Side-chain substitutions in a minibinder against a membrane-associated phospholipid phosphatase

The target is a membrane-associated phospholipid phosphatase, with this sequence: MKKIILLAFLQLTFFSAVAQNSIVKDSTVMDSVKNTKFSYKQLIIPTVLIGYGFWGIESGQIKSFNSQIRDEITENIDNKVSIDDFSRYVPAVSVYALNAFGVKGKNNMRDRSVILATSTIITVVTVFGLKSITNVERPDGTSNDSFPSGHTAIAFAGAEFMYQEYKDKSIWYGVAGYAIAAGTGIFRMYNNRHWLTDVALGAGIGILATKTAYWMNPYITRKLFGEKQTKSTSFIAPSYNGRQFLICYSKTF

The minibinder starts from this sequence: DMKEIEKLISKAIKLMIKGMKLVAKAPFGDPKENHKNYTKLLKEHKKLYKEYKKEAKKNGMSKPLMALIAFNMLNILIYKAMIAQ

Modelled complex:
């Protein structure tokens, strides 16, 4: 049992290491990967979430804290709220809605859909694998597949997707996505379906899955569509005025 | 049965550690040698997948074995992406 938990932890840290270092020094690395510079600071939050989640499997102190949080959140509650069944999809769907209304994200329809599909596959496979081996009992006693929260993982994968697509326009798109994802995790605890540590690990998995999907995208699109990944910059000029700023264009990309 | 699963888990852990060390060294190493090492690791993960299938035929599919297969498939995809890049 402890060895399989160690393997799961190593798997997630391997995702982190690959995302951190895949850009550099591989003679087959595409230029688009090099231009997706990765700061190790972006891994701090998901690493903490994942570490806390795994520590909580064995720590009596963290288990006690989980019970205290569950008791505080569920005190005097007798209603189920199903909003988290829908809110988990809101960040990802918002990317598509924003693009449809003219607020263009980083990627076109094809590429962002491939990224989302890749992220979803990594998320679902990882969550399923962990639920199959950890056997954590849910707070409501209904089953032993509590760890980690799948709703939370999907919500945070979507939030990171929204962040990655819009970070160059405004950080507030990512902030909104993460707020909705955090709310989804809180409602899982409110519905007595998951412990705090389940939610923490779910969030970490979702974030890492999406970061990995962006790293893998050049390879996946090459396999699916048979094209070399090229860096392209959408550039619609010009605008003409008396204070000449530019004329034409397309020079970049 | 449980002893075979524990052996497979230990093999997976050793292979994961080997891969993590390689990825950590990759920015400071020779790109041609890195490519060879990723190819070798891909082959080792494919071999480990065959061992998982053999265990499934012999003793049936258990929950730990399902998790081993799932993680191994993700790693195979990652190494293919690393080699192609």
């Amino acid at each position: 049992m402890k060895k399989i938990i160690l393997l799961a932890f190593l798997q997630l840290t391997f995702f982190s290491a690959v995302a951190q270092n895949s850009i550099v020094k591989d003679s087959t690395v595409m230029d688009s990967v090099k231009n997706t510079k990765f700061s190790y600071k972006q891994l701090i939050i998901p690493t903490v979430l994942i570490g806390y989640g795994f520590w909580g499997i064995e720590s009596g102190q963290i288990k006690s804290f989980n019970s205290q949080i569950r008791d505080e959140i569920t005190e005097n509650i007798d209603n189920k709220v199903s909003i988290d069944d829908f809110s988990r999809y809101v960040p990802a769907v918002s990317v598509y809605a924003l693009n449809a209304f003219g607020v263009k994200g980083k990627n076109n329809m094809r590429d962002r859909s491939v990224i989302l599909a890749t992220s979803t596959i990594i998320t679902v496979v990882t969550v399923f694998g962990l639920k199959s081996i950890t056997n954590v009992e849910r707070p409501d006693g209904t089953s032993n597949d509590s760890f980690p929260s799948g709703h939370t993982a999907i919500a945070f994968a979507g939030a990171e997707f929204m962040y990655q697509e819009y970070k160059d326009k405004s950080i507030w798109y990512g902030v909104a996505g993460y707020a909705i994802a955090a709310g989804t995790g809180i409602f899982r605890m409110y519905n007595n379906r998951h412990w705090l540590t389940d939610v923490a690990l779910g969030a970490g998995i979702g974030i890492l899955a999406t970061k990995t999907a962006y790293w893998m995208n050049p390879y996946i699109t090459r396999k699916l569509f048979g094209e070399k990944q090229t860096k392209s910059t959408s550039f619609i000029a010009p605008s003409y005025n008396g204070r000449q700023f530019l004329i034409c264009y397309s020079k970049t990309f | 049965d449980m002893k075979e699963i524990e052996k497979l888990i230990s093999k997976a852990i050793k292979l994961m550690i080997k891969g993590m060390k390689l990825v950590a060294k990759a920015p400071f190493g020779d790109p041609k040698e890195n490519h060879k090492n990723y190819t070798k690791l891909l082959k080792e993960h494919k071999k480990l997948y065959k061992e998982y299938k053999k265990e499934a035929k012999k003793n049936g599919m258990s929950k730990p074995l399902m998790a081993l297969i799932a993680f191994n498939m993700l790693n195979i995809l990652i190494y293919k992406a690393m080699i192609a890049q």

All structures and binding effects described here are computed, and none is measured.

What happens when the starting design, the first parent sequence, receives F71I and Q85Y? Binder F71 in helix 3 rests against target A8 and Q11, and the binder's terminal Q85 touches target W215. The mutant scores far below the parent and is dropped. It has no reliable predicted placement on the target, so the contacts cannot show which substitution is responsible.

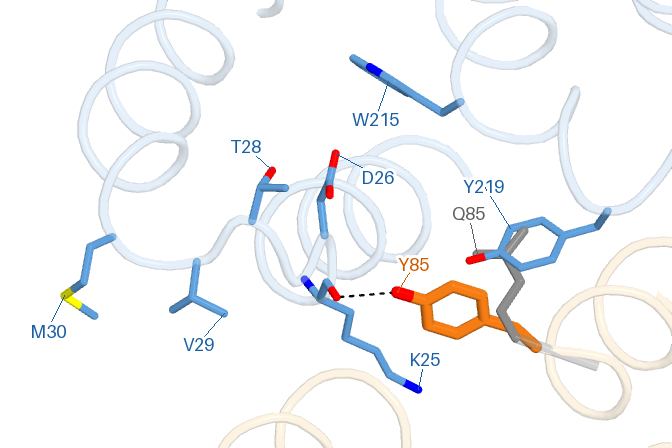
Binder Q85Y is shown with the old side chain in gray, the new one in orange, and target residues including K25, W215 and Y219 in blue. Throughout, dashed lines are the polar contacts of just the one model drawn; a bond that most other predictions lack is treated as absent in the text.

How does E6D fare, shortening an acidic side chain in binder helix 1 that has no consistent contact with the target? It scores about level with the parent sequence and is not kept. D6 forms a salt bridge with target K3, while binder N75 stops packing against target F14. The ion pair may be worth little, or the lost packing may offset it.

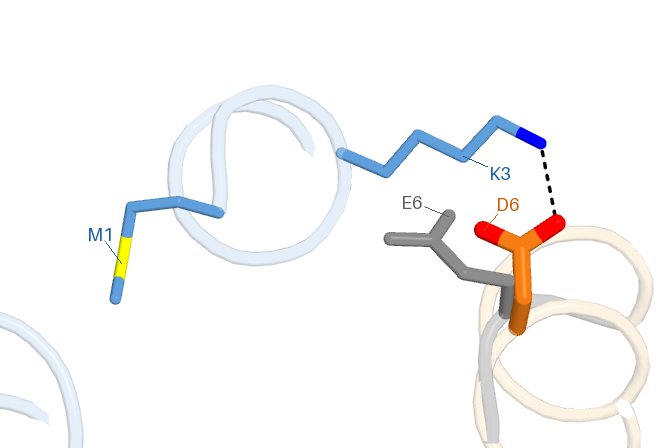
Binder E6D is shown with target M1 and K3.

Binder K63 in helix 3 lies against target S132, so what follows from reversing its charge with K63D? The mutant underperforms in silico, and K63 stays. Its position on the target becomes uncertain. Aspartate may be too short to replace lysine's contact, or its negative charge may suit the site poorly.

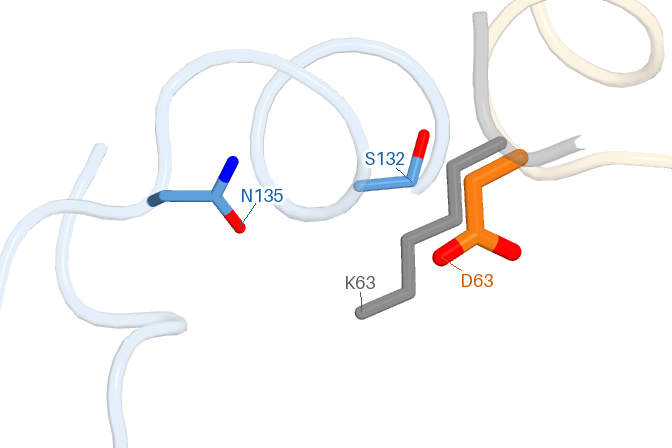
Binder K63D is shown with target S132 and N135.

What is the effect of two polar substitutions in helix 3, I78E and I83S? Binder I78 nestles among target F14, F15, V18 and W215, whereas I83 has no regular partner on the target. The pair scores below the parent sequence and is set aside. E78 still meets target F14 and F15 and adds M216, but loses V18 and W215, and nearby contacts shift. A charge in this hydrophobic patch is the likely cost, although I83S could contribute.

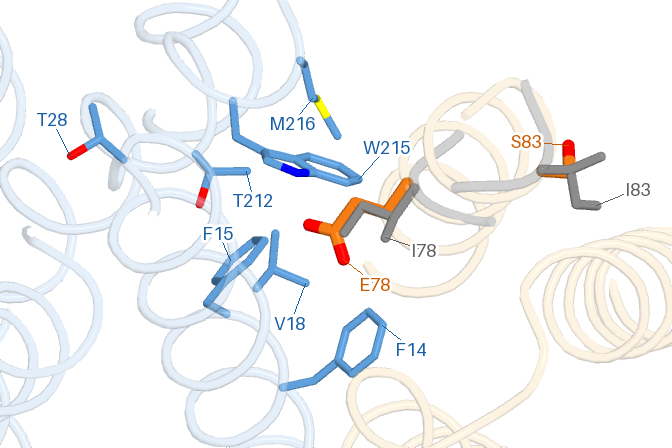
Binder I78E and I83S are shown with target residues including F14, F15, V18, W215 and M216.

What does Q85L do at the binder's tip, where glutamine touches target W215? The outcome is essentially unchanged, so the parent keeps Q85. Leucine retains that contact, adds target P218 and Y219, and has a backbone hydrogen bond with target K25. The extra contacts bring no clear gain, perhaps because a chain end is mobile.

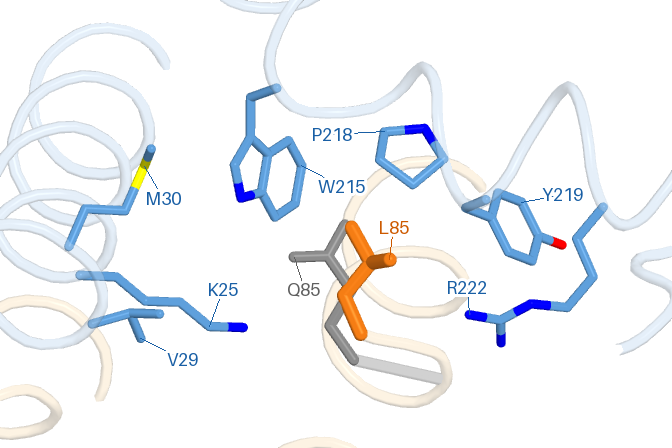
Binder Q85L is shown with target residues including K25, W215, P218 and Y219.

How do F71L and M82I fare together in helix 3? Both keep hydrophobic character, at binder F71 beside target A8 and Q11 and at binder M82 beside target W215. The mutant underperforms by a wide margin in silico and is discarded. No dependable complex is predicted. Losing the ring at 71 or adding a beta-branched residue at 82 could disturb packing, but the two effects cannot be separated.

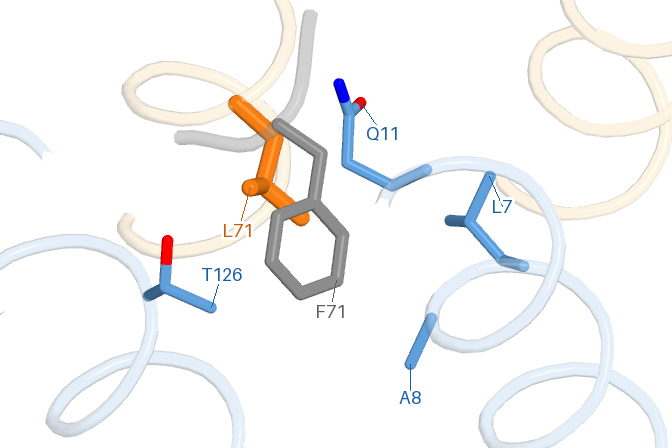
Binder F71L is shown with target L7, A8, Q11 and T126.

What if binder M82, which touches target W215, becomes aromatic through M82F alone? This mutant outperforms the starting design in silico and becomes the parent sequence. F82 keeps target W215 and also reaches V18 and N21, while binder L68 picks up target L7. The broad ring probably helps by bridging two parts of the target that are far apart in sequence.

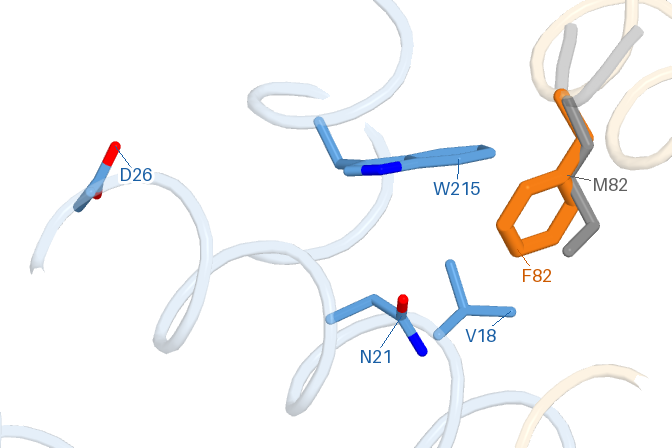
Binder M82F is shown with target V18, N21, D26 and W215.

Binder L74 sits against target I122 and V125, and binder I78 against target F14, F15 and W215. What comes of reshaping these helix 3 residues with L74M and I78V? The result falls far below the parent sequence, which stands. How the mutant docks is unresolved. Valine may underfill the aromatic patch, and flexible methionine may fit less snugly than leucine.

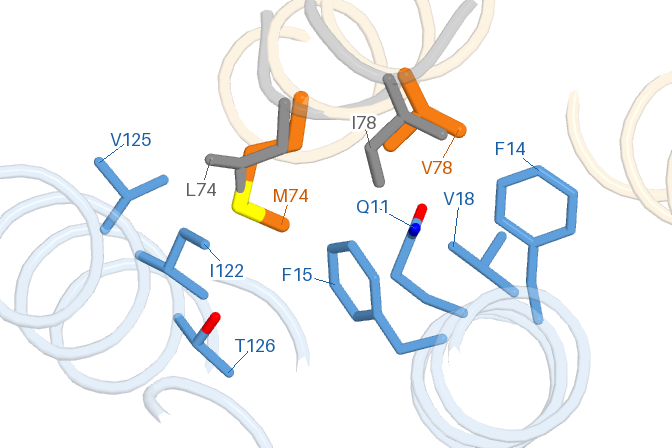
Binder L74M and I78V are shown with target residues including F14, F15, I122 and V125.

How does helix 3 respond to F71H with L77M? Binder F71 now contacts target L7, A8 and Q11, and binder L77 contacts target M216. The mutant scores far below the parent and is not kept. H71 holds target Q11 and gains V125 but gives up L7 and A8. M77 only grazes target M216, and binder L68 loses target L7. A smaller, more polar ring probably suits this largely nonpolar site less well, though looser packing at 77 may also matter.

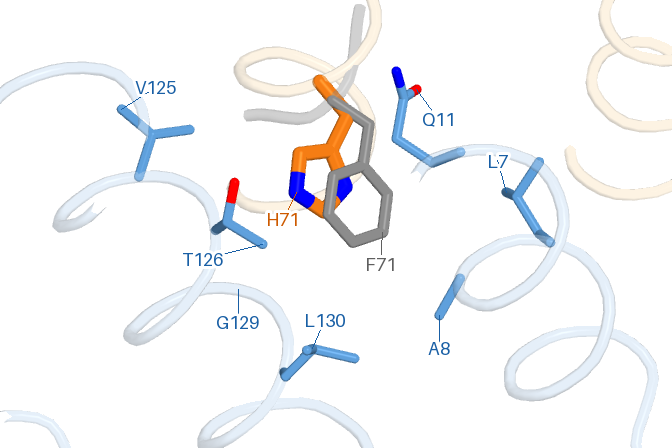
Binder F71H is shown with target residues including L7, A8, Q11 and V125.

What do M16F and M20L do to helix 1? Binder M16 lies along target L10, Q11 and F14, and binder M20 along target T13 and F14. In silico the pair underperforms heavily, so both methionines stay. The prediction settles on no trustworthy arrangement. A rigid ring or a branched chain may fit around target F14 less easily than slender methionine.

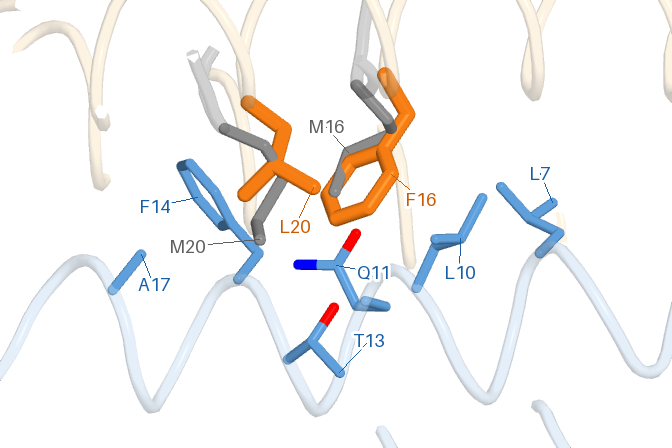
Binder M16F and M20L are shown with target residues including L10, Q11, T13 and F14.

What happens when I9F and F71Y enlarge a side chain in each of helices 1 and 3? Binder I9 touches target K3 and I4, and binder F71 touches target L7, A8 and Q11. The parent sequence stays, as this mutant scores far below it. With no reliable placement to inspect, crowding at 9 and a poorly accommodated hydroxyl at 71 are both only possibilities.

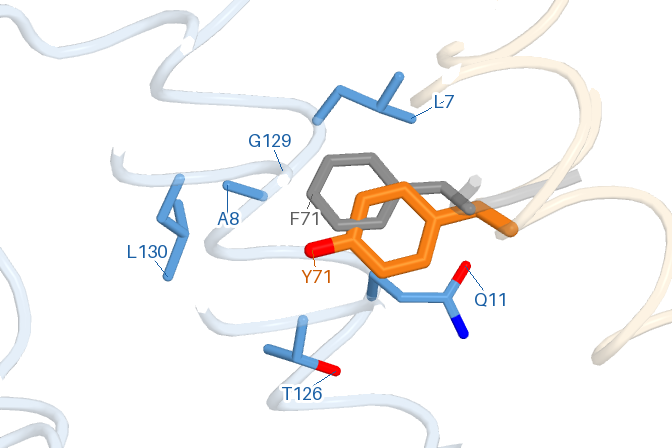
Binder F71Y is shown with target residues including L7, A8, Q11 and G129.

Near the end of helix 3, binder K80 leans on target Y219, and binder A81 on target W215 and Y219. How do K80E and A81T fare? They score above the parent sequence and are carried forward with M82F. E80 keeps its packing against target Y219 and adds a hydrogen bond to it. T81 meets target W215 and M216, and binder I78 regains target V18. A carboxylate pairs well with a tyrosine hydroxyl, and threonine fills more space than alanine, so either or both may account for the gain.

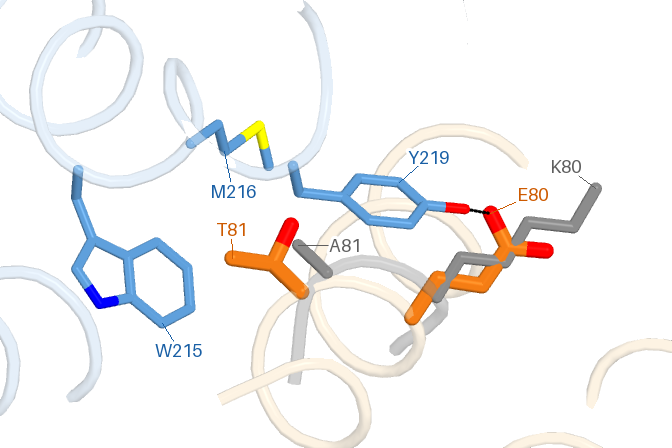
Binder K80E and A81T are shown with target W215, M216 and Y219.

What does F71G do by itself, removing a binder ring that now touches target L7, A8, Q11 and G129? The mutant underperforms in silico, and F71 is retained. Glycine merely brushes target Q11. Binder A67 also loses target G129, and binder L74 loses target F15 and I122, which suggests that the ring both fills its own site and helps seat its neighbors.

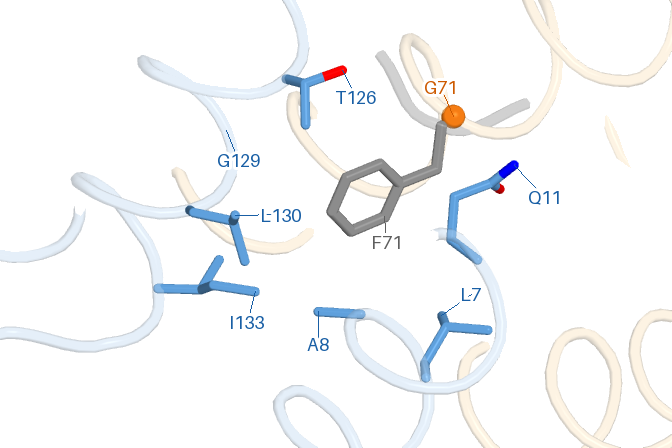
Binder F71G is shown with target residues including L7, A8, Q11 and G129.

How does the binder take M16Q with A70G? Its M16 in helix 1 contacts target L10, Q11 and F14, while its A70 in helix 3 just skims target V125. The mutant outperforms the parent sequence in silico and replaces it. Q16 keeps the same partners, and G70 remains marginal. Binder P27 gains target N21, while binder I13 loses target L6 and L10 and binder F71 loses target G129. Glutamine is unbranched like methionine, which may preserve the fit, but the contacts do not explain the gain or assign it to either substitution.

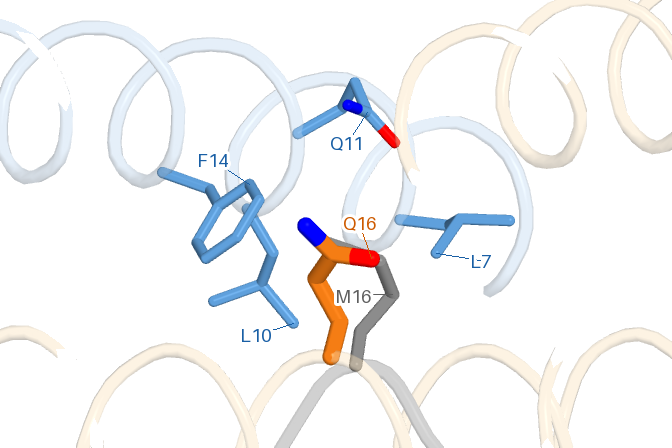
Binder M16Q is shown with target L7, L10, Q11 and F14.

Binder P64, near the start of helix 3, makes only glancing contact with target I4 and I133. What does P64A do? It scores far below the parent and is dropped. The mutant cannot be placed with confidence, and such light contacts do not explain the loss. Proline's restricted backbone may help set how the helix begins.

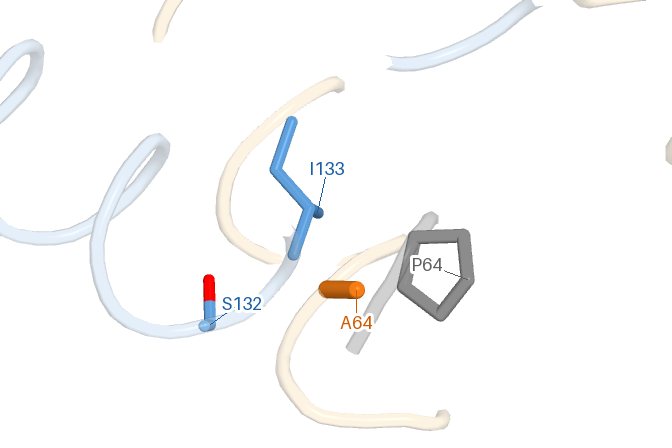
Binder P64A, laid onto the parent's pose, is shown with target S132 and I133.

What follows from A26L together with N75P? Binder A26 in helix 1 scarcely reaches target N21, while binder N75 in helix 3 hydrogen bonds to target Q11 and rests against F14. The mutant underperforms severely in silico, leaving the parent unchanged. No clear binding arrangement emerges. Proline lacks asparagine's side-chain amide and tends to disrupt the middle of a helix, making it a plausible cause, though A26L is not ruled out.

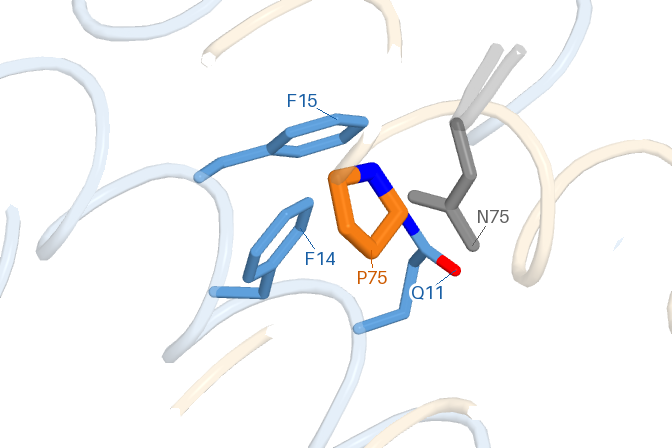
Binder N75P, laid onto the parent's pose, is shown with target Q11, F14 and F15.

What happens when A26M and A67R lengthen two alanines? Binder A26 lightly touches target N21, and binder A67 in helix 3 sits against target G129. The pair scores far below the parent sequence and is not kept. Its docking is uncertain. Alanine facing glycine lets helices approach closely, so arginine may find no room, although methionine at 26 could share the blame.

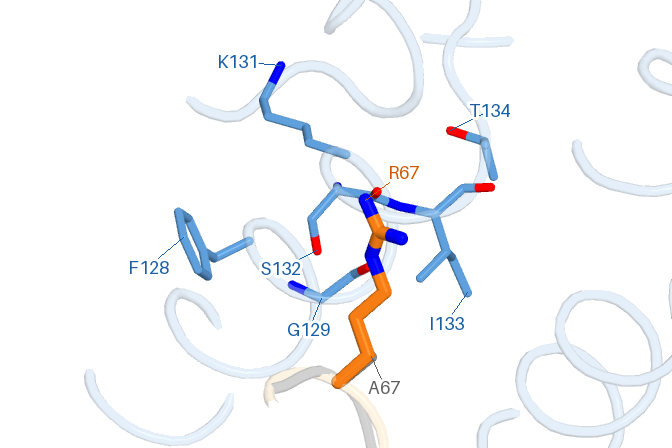
Binder A67R, laid onto the parent's pose, is shown with target residues including F128, G129, S132 and I133.

The best design overall carries M16Q, A70G, K80E, A81T and M82F. It scores far above the starting design and has a confidently predicted interface. Its sequence is: DMKEIEKLISKAIKLQIKGMKLVAKAPFGDPKENHKNYTKLLKEHKKLYKEYKKEAKKNGMSKPLMALIGFNMLNILIYETFIAQ

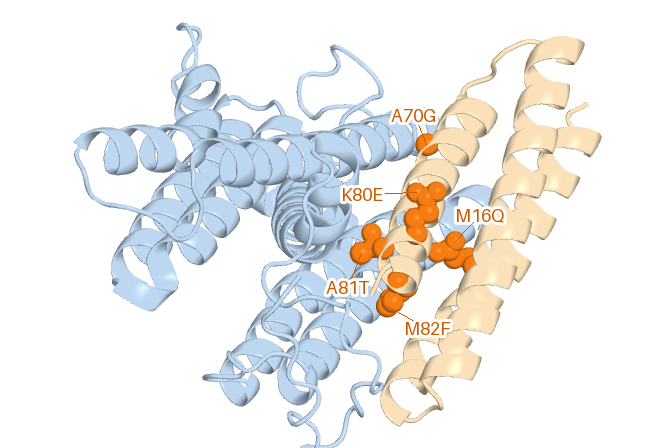
The whole final complex is shown with the target in pale blue, the binder in pale orange, and the side chains that differ from the start as orange spheres.

The predictions favor a binder that lays two largely hydrophobic helical faces against this target. On helix 3, they favor phenylalanine at 71 against target A8 and Q11, leucine at 74 against target F15, I122 and V125, and isoleucine at 78 among target F14, F15, V18, W215 and M216. Phenylalanine at 82, spanning target V18, N21 and W215, is the one gain traced to a single substitution. On helix 1, binder I9, A12, I13, M20 and V23 supply nonpolar packing along the target's first helix, and position 16 accepts an unbranched methionine or glutamine.

The favored polar residues have specific partners: binder S10 with target K3, binder N75 with target Q11, and binder E80 with target Y219, accompanied by a compact threonine at 81. At the start of helix 3, the predictions favor keeping binder K63, P64 and a small residue at 67.

They disfavor removing the ring at binder position 71, aspartate at 63 and alanine at 64. With less certainty, because the substitutions come in pairs, they also disfavor a charged or smaller residue at 78, proline at 75, reshaped hydrophobic side chains at 20 and 74, and added bulk at 9, 16, 26 or 67. Extra contacts at the margins, as at 6 and 85, bring no clear predicted benefit.